Scientist: The surface this binder covers is a stretch of beta strands and neighbouring loops on a YjbQ family protein, with hydrophobic side chains flanked by charged ones. The binder is a helical miniprotein of 63 residues.

The target sequence is: MKLFSGTFGVRTEAHIELVNVTPDVSRLVVKSGVREGIALVYSPHTTTALIINENESRLLSDLKGAIKDLVPWNKAYEHNLIDDNAPSHVVGAFLGGSVGLPIARGKIELGTWQSIFLVELDGPRSREIEVKIVGE

The starting binder is: NDEMRRLEEKERLIEEFLRAGRRMLRRLRRQGGSERAIRTVERSIRLLEEALREVRREKEENQ

Backbone model:
Amino acid sequence: MKLFSGTFGVRTEAHIELVNVTPDVSRLVVKSGVREGIALVYSPHTTTALIINENESRLLSDLKGAIKDLVPWNKAYEHNLIDDNAPSHVVGAFLGGSVGLPIARGKIELGTWQSIFLVELDGPRSREIEVKIVGE
Amino acid sequence: NDEMRRLEEKERLIEEFLRAGRRMLRRLRRQGGSERAIRTVERSIRLLEEALREVRREKEENQ
Repeated sequence: MKLFSGTFGVRTEAHIELVNVTPDVSRLVVKSGVREGIALVYSPHTTTALIINENESRLLSDLKGAIKDLVPWNKAYEHNLIDDNAPSHVVGAFLGGSVGLPIARGKIELGTWQSIFLVELDGPRSREIEVKIVGE
Repeated sequence: NDEMRRLEEKERLIEEFLRAGRRMLRRLRRQGGSERAIRTVERSIRLLEEALREVRREKEENQ
């Protein structure tokens, strides 16, 4: 059984942004040499999230709109007394900071229309994403 | 000692993977995930359970 850990960087360019990180995760799975197993993708940044969804531009635009509507960004939040990003933490908590994926035949098992997205909620920023892999 | 610390870290990582694997298996079964994905995760859980038993045995020997 192999255990592998790696990271990749993402430079986000907007306040709210969805970045397709599937290629980055796939590169680390290949580097791991694991053919059958599990990959865990983590963001240690509480103002980000990780999701799996379709890589289609109109849908991505709709998702950004939904994120902005889900939590009123102009509402008075107690956390904003410390940092001006309380809505970013709230959305991050709803979406979650990790995704898990099977590895088969040395590749991530994704559905035909699935990609892995880093959701930036308080950008622009440089983000470092962790991937932990176990398998054979 | 350094060996005990390494064993404890390995144990923690295996436990993390087991929790994630079990959640993933439930999701795949509920959503009708591919049989290949389900079998891969099931095998991975079994291997992780064996590895956890081995690490715990090694910790006992190191004490």

How do the two meet?

Colleague: Every structure and every shift in binding here is computed, not measured. On the binder's first helix, Phe17 lies among target Ile38, Leu40, Lys132, Ile133 and Val134. Binder Met24 covers target Gly100 through Pro102, and binder Arg27 hydrogen-bonds to the Gly100 backbone. On the second helix, Val41 and Ser44 rest on target Pro102 and Ile38 respectively, while Arg43 forms a salt bridge with target Glu136.

Scientist: What happens when the binder takes E16F and A37G together?

Colleague: The variant ranks about level with the start, so neither change is kept. Phe16 still touches target Leu40 but lacks the glutamate's salt bridge to Lys132. On the second helix, Gly37 only grazes target Pro102, where alanine packs. Contact with target Ile38 passes from binder Phe17 to Val41.

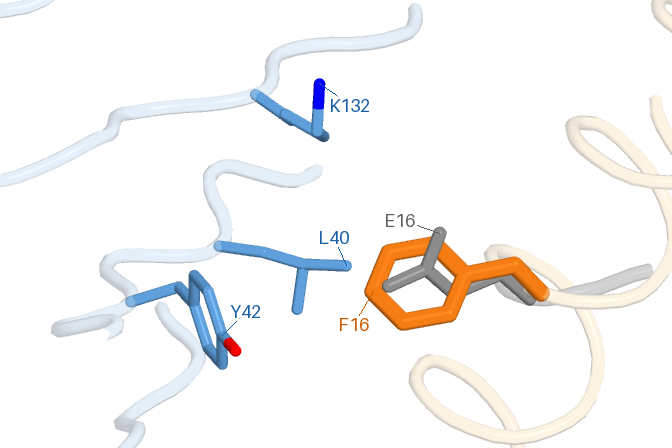
E16F beside target Leu40, Tyr42 and Lys132, with the old side chain gray, the new one orange and target residues blue. These views use one predicted model apiece and draw its polar contacts as dashes; the text follows the consensus of the predictions, so the two can differ.

Scientist: And E16F alone?

Colleague: It ranks lower than the start. There is no reliable pose to inspect, though losing the charge pair with target Lys132 is a plausible cost. A37G apparently offsets the loss in the previous variant, but the contacts don't show how.

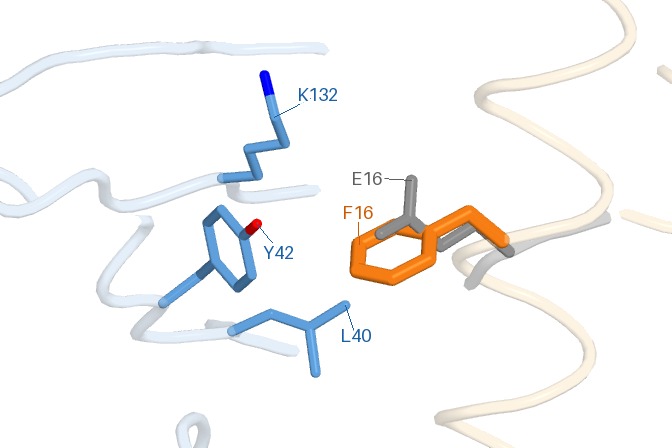
E16F with target Leu40, Tyr42 and Lys132.

Scientist: What about E16L, M24P and R36I?

Colleague: That is a large predicted loss, with no dependable placement on the target. The changes remove the salt bridge at binder position 16, the methionine over target Gly100 through Pro102, and an arginine beside target Ala104 and Arg105. Proline lacks the backbone hydrogen a helix needs, so it is a likely culprit, but its effect isn't isolated.

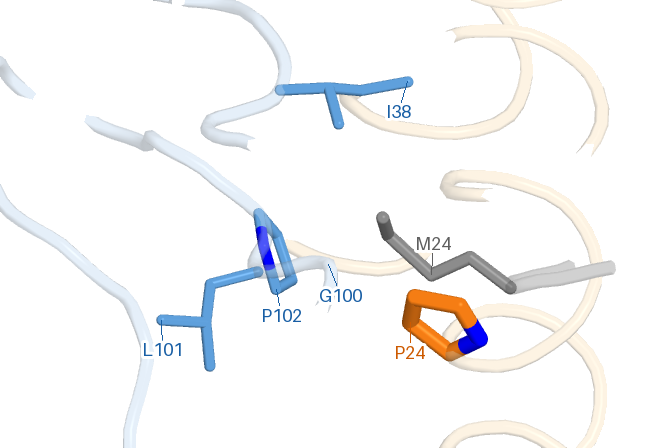
M24P with target Ile38, Gly100, Leu101 and Pro102.

Scientist: How does F17Y fare?

Colleague: It is predicted to bind far worse than the start, and its pose is uncertain. Tyrosine adds only a hydroxyl, but the original ring sits among largely nonpolar target groups. That hydroxyl may lack either room or a hydrogen-bond partner.

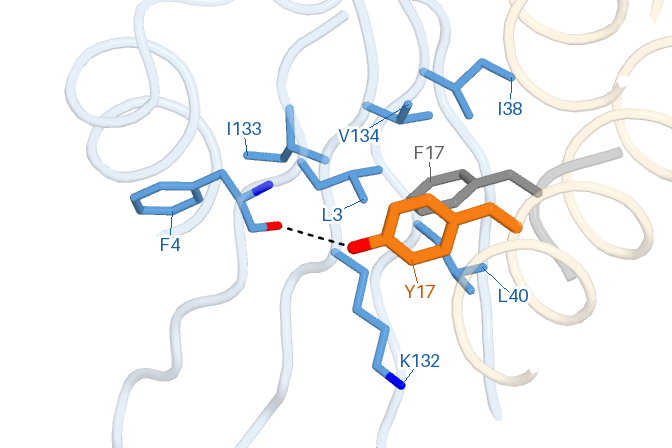
F17Y amid target Leu3, Ile38, Leu40, Lys132 and Val134.

Scientist: And F17W?

Colleague: This also ranks far lower, without a trustworthy pose. Tryptophan remains aromatic, but its double ring is probably too bulky for the space phenylalanine fills between target Leu40 and Val134.

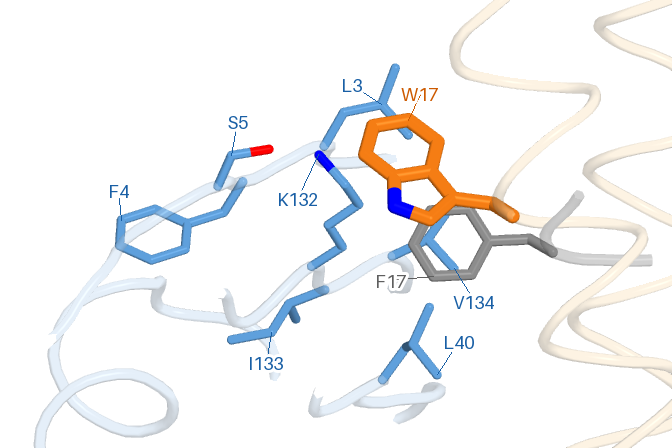
F17W near target Leu3, Leu40, Lys132 and Val134.

Scientist: What does F17I do together with G21Y?

Colleague: The predicted loss is again large, and the bound arrangement is unresolved. Isoleucine replaces a flat ring with a side chain branched near the backbone. One turn along the first helix, Gly21 just brushes target Ile38, so a tyrosine there could wedge the surfaces apart. Either change could be responsible.

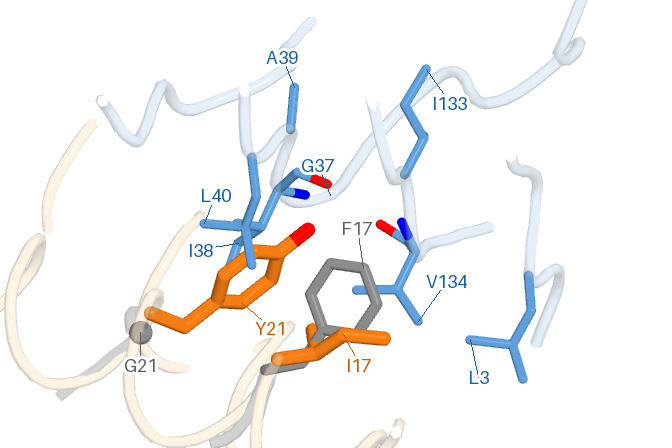
F17I and G21Y laid onto the earlier design's pose, with target Ile38, Leu40 and Val134.

Scientist: What about F17H?

Colleague: Histidine ranks lower than the starting phenylalanine. Its contacts can't be assigned with confidence, but a smaller, more polar ring would be expected to suit target Ile38, Leu40 and Val134 less well.

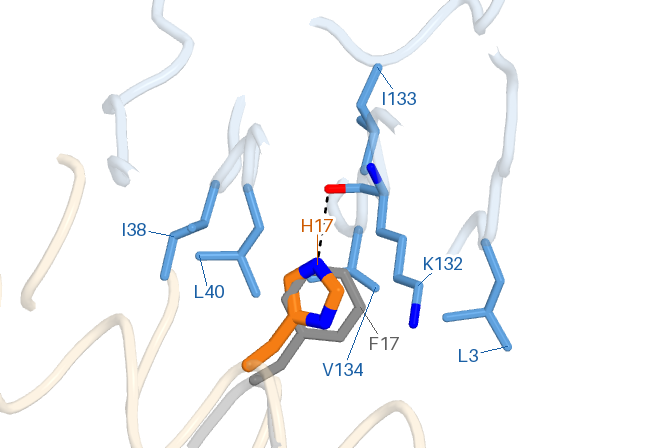
F17H among target Ile38, Leu40, Lys132 and Val134.

Scientist: And S34N, in the loop between the binder's helices?

Colleague: Predicted binding is essentially unchanged, so the start remains the best design so far. Serine and asparagine both merely skim target Glu109, which suggests that neither contributes much.

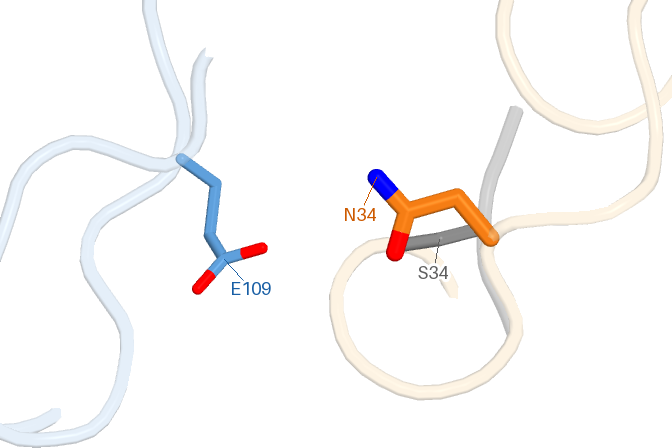
S34N beside target Glu109.

Scientist: What comes of L13E with T40I?

Colleague: A large predicted gain, and both changes carry forward. On the second helix, Thr40 hydrogen-bonds to target Glu36 and lies against Glu36 and Gly37. Ile40 gives up that bond, keeps the packing and also reaches target Ala104, so broader nonpolar contact may outweigh the polar link. On the first helix, Leu13 hardly meets target Lys132, and Glu13 only brushes Leu3, Ser5 and Lys132, though its negative charge may help near the lysine. The credit can't be divided between them.

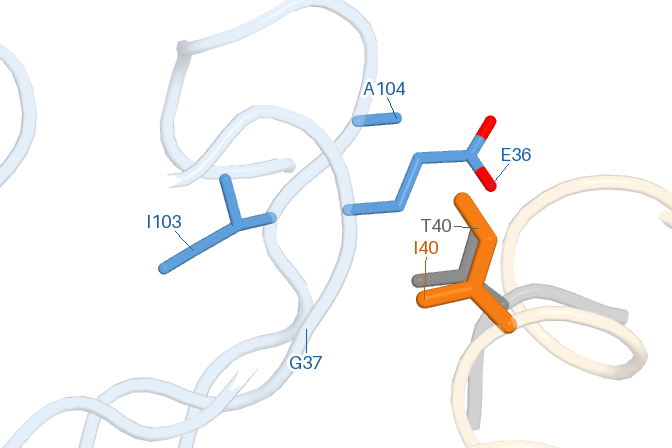
T40I with target Glu36, Gly37, Ile103 and Ala104.

Scientist: On that design, what does S44W do?

Colleague: It ranks far below the best design so far, and no convincing pose emerges. Binder Ser44 already sits against target Ile38, so there is probably no space for tryptophan.

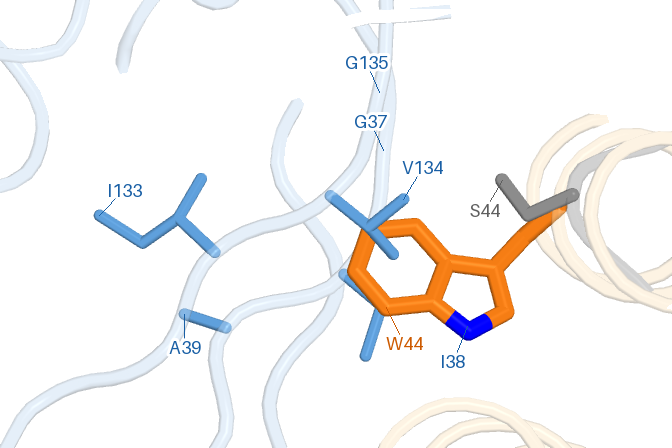
S44W laid onto the earlier design's pose, near target Gly37, Ile38 and Val134.

Scientist: And S44T?

Colleague: This one is predicted to bind better and becomes the best design so far. Threonine keeps the contact with target Ile38 and adds just a methyl group, which may fill a small gap. Nearby, binder Val41 gains contact with Ile38, while binder Arg36 comes off target Ala104.

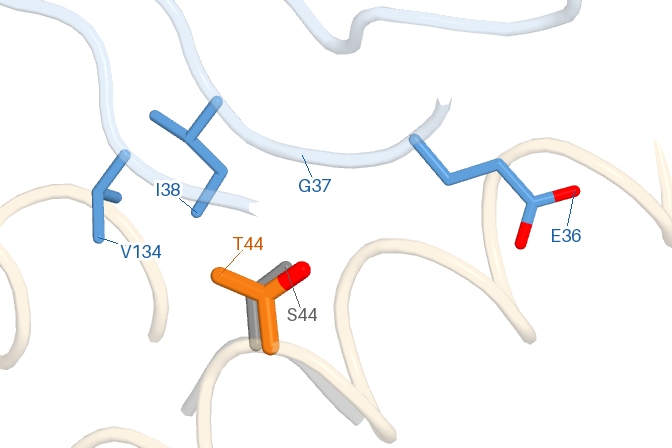
S44T with target Glu36, Gly37, Ile38 and Val134.

Scientist: How about M24V, R27N and A37N?

Colleague: The ranking hardly moves, and the variant is set aside. Binder Val24 holds target Gly100 and Pro102 but loses Ile38 and Leu101, which methionine reaches in this background. The shorter Asn27 loses arginine's hydrogen bond to the target backbone and finds no steady partner. In return, binder Asn37 stays on target Pro102 and adds packing and a hydrogen bond with Glu109, while binder Leu28 also meets Pro102. These gains and losses may cancel.

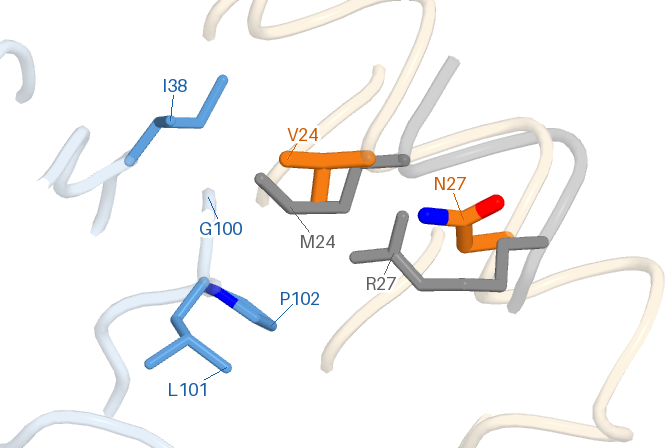
M24V and R27N with target Ile38, Gly100, Leu101 and Pro102.

Scientist: What if M24V and A37N come with A20G instead?

Colleague: That ranks higher, and all three changes carry forward. Binder Asn37 again hydrogen-bonds to target Glu109, Val24 now rests only on target Gly100, and Gly20 gives up most of alanine's contact with target Leu40. Binder Glu16 gains packing against target Lys132, and Thr44 against target Val134, so smaller side chains may let the helices settle differently. This variant also retains Arg27, so its advantage over the previous one could come from that arginine, from Gly20 or from both.

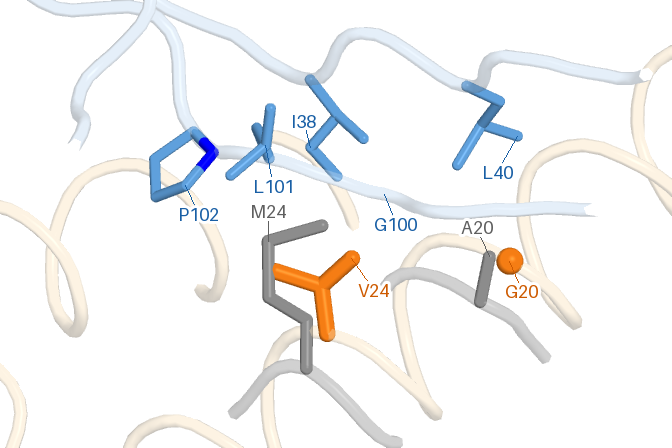
M24V and A20G near target Ile38, Leu40, Gly100 and Pro102.

Scientist: What follows from F17H, R36K and N37Q?

Colleague: Predicted binding is far worse than for the best design so far. Binder His17 keeps target Leu3, Lys132 and Val134 but loses phenylalanine's contacts with Leu40 and Ile133. Binder Gln37, a carbon longer than asparagine, stays on target Pro102 but loses Glu109. Lys36, like arginine, leaves a positive charge near target Arg105. F17H is unfavorable alone in the starting design, so it probably contributes here.

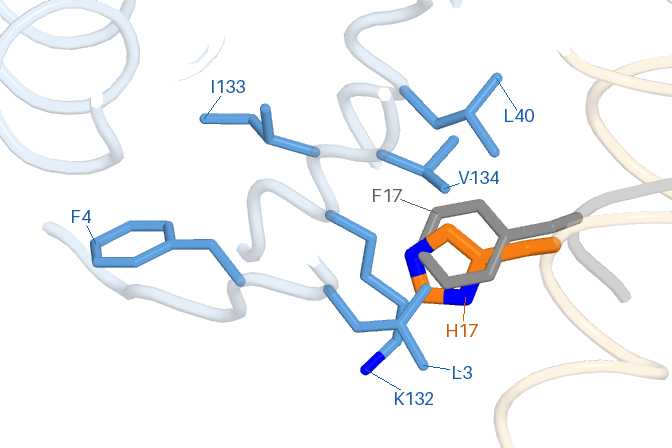
F17H with target Leu3, Leu40, Lys132, Ile133 and Val134.

Scientist: And N37V with V41A?

Colleague: The pair brings a large predicted loss and leaves the pose in doubt. Valine at binder position 37 cannot make asparagine's hydrogen bond to target Glu109, and alanine at 41 offers less surface to target Ile38 and Pro102. Both could loosen the second helix's hold.

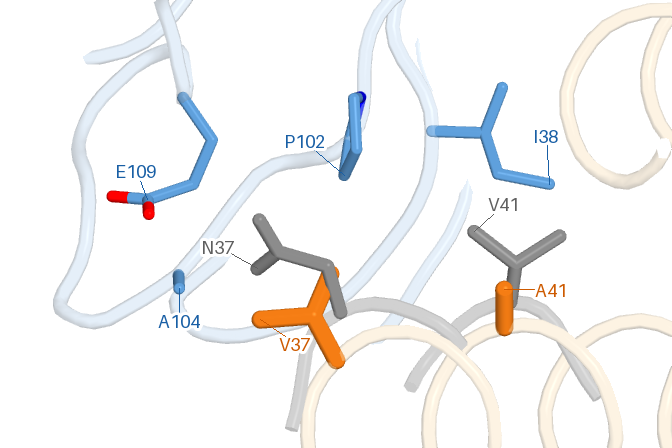
N37V and V41A laid onto the earlier design's pose, with target Ile38, Pro102, Ala104 and Glu109.

Scientist: How do F17Y, R27I and V41M fare?

Colleague: They rank far lower, with no credible bound structure. Tyrosine at 17 is already costly alone. Binder Ile27 cannot replace arginine's hydrogen bond to target Gly100, and the longer Met41 may crowd target Ile38 and Pro102, but their shares are unknown.

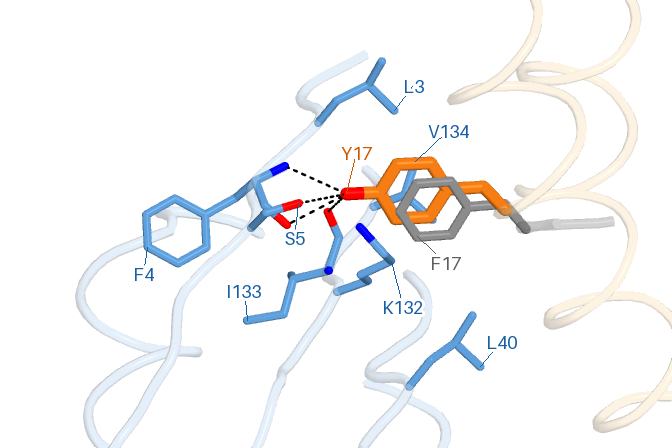
F17Y beside target Leu3, Leu40, Lys132 and Val134.

Scientist: What about E16L with F17L?

Colleague: It comes out about even, so the best design so far stands. Binder Leu17 keeps target Lys132 and Val134 but loses Leu3, Leu40 and Ile133. Binder Leu16 picks up Leu40 and stays against Lys132, whose salt bridge passes to binder Glu13. The neighbours seem to compensate for each other, so this doesn't show that F17L would be tolerated alone.

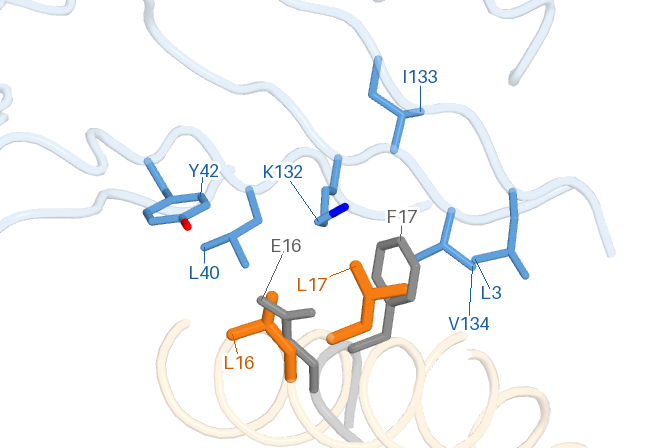
F17L and E16L with target Leu3, Leu40, Lys132 and Val134.

Scientist: And V24T?

Colleague: There is no clear predicted gain or loss, and valine stays. Threonine has a similar shape, keeps the contact with target Gly100 and adds Leu101. The position appears to tolerate a hydroxyl.

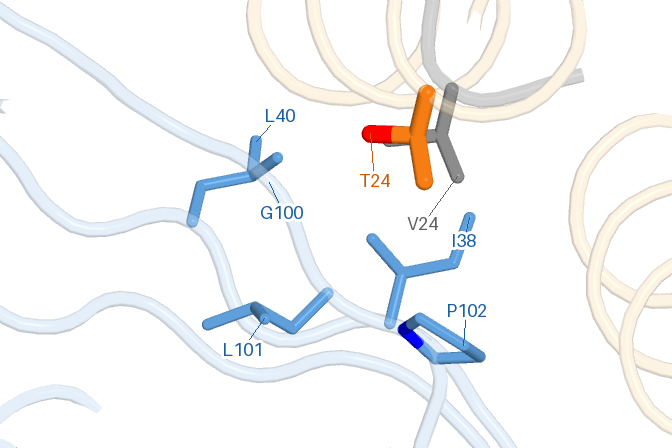
V24T near target Ile38, Leu40, Gly100, Leu101 and Pro102.

Scientist: Which design is best overall?

Colleague: The one carrying L13E, A20G, M24V, A37N, T40I and S44T. It ranks far higher than the start, and its interface is predicted with confidence.

Its sequence is: NDEMRRLEEKEREIEEFLRGGRRVLRRLRRQGGSERNIRIVERTIRLLEEALREVRREKEENQ

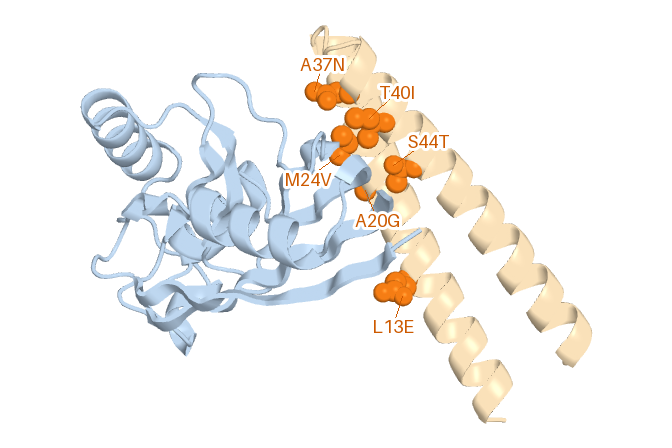
The whole final complex, with the target pale blue, the binder pale orange and side chains that differ from the start as orange spheres.

Scientist: So what does this target want from a binder?

Colleague: On the first helix, the predictions favor phenylalanine at 17, against the hydrophobic strand surface around target Leu40 and Val134. They appear to favor an acidic partner for target Lys132, from binder position 16 or 13. The best design also has glycine at 20 and an Arg27 that reaches the target's Gly100 backbone, while valine and threonine serve about equally at 24.

On the second helix, they favor threonine at 44, snug against target Ile38. Nonpolar Ile40 reaching target Ala104 and polar Asn37 bonding to target Glu109 both belong to improved designs, though neither is tested alone. Binder Val41 covers target Ile38 and Pro102. Binder Arg43, Leu47 and Leu48 complete the interface around target Glu136, Val134 and Met1, but are never varied.

The predictions argue against larger or more polar rings at 17 and against a bulky residue at 44. With less certainty, because the changes come in groups, they also disfavor bulk at 21, proline at 24, and giving up the hydrogen bond at 37 while trimming the side chain at 41.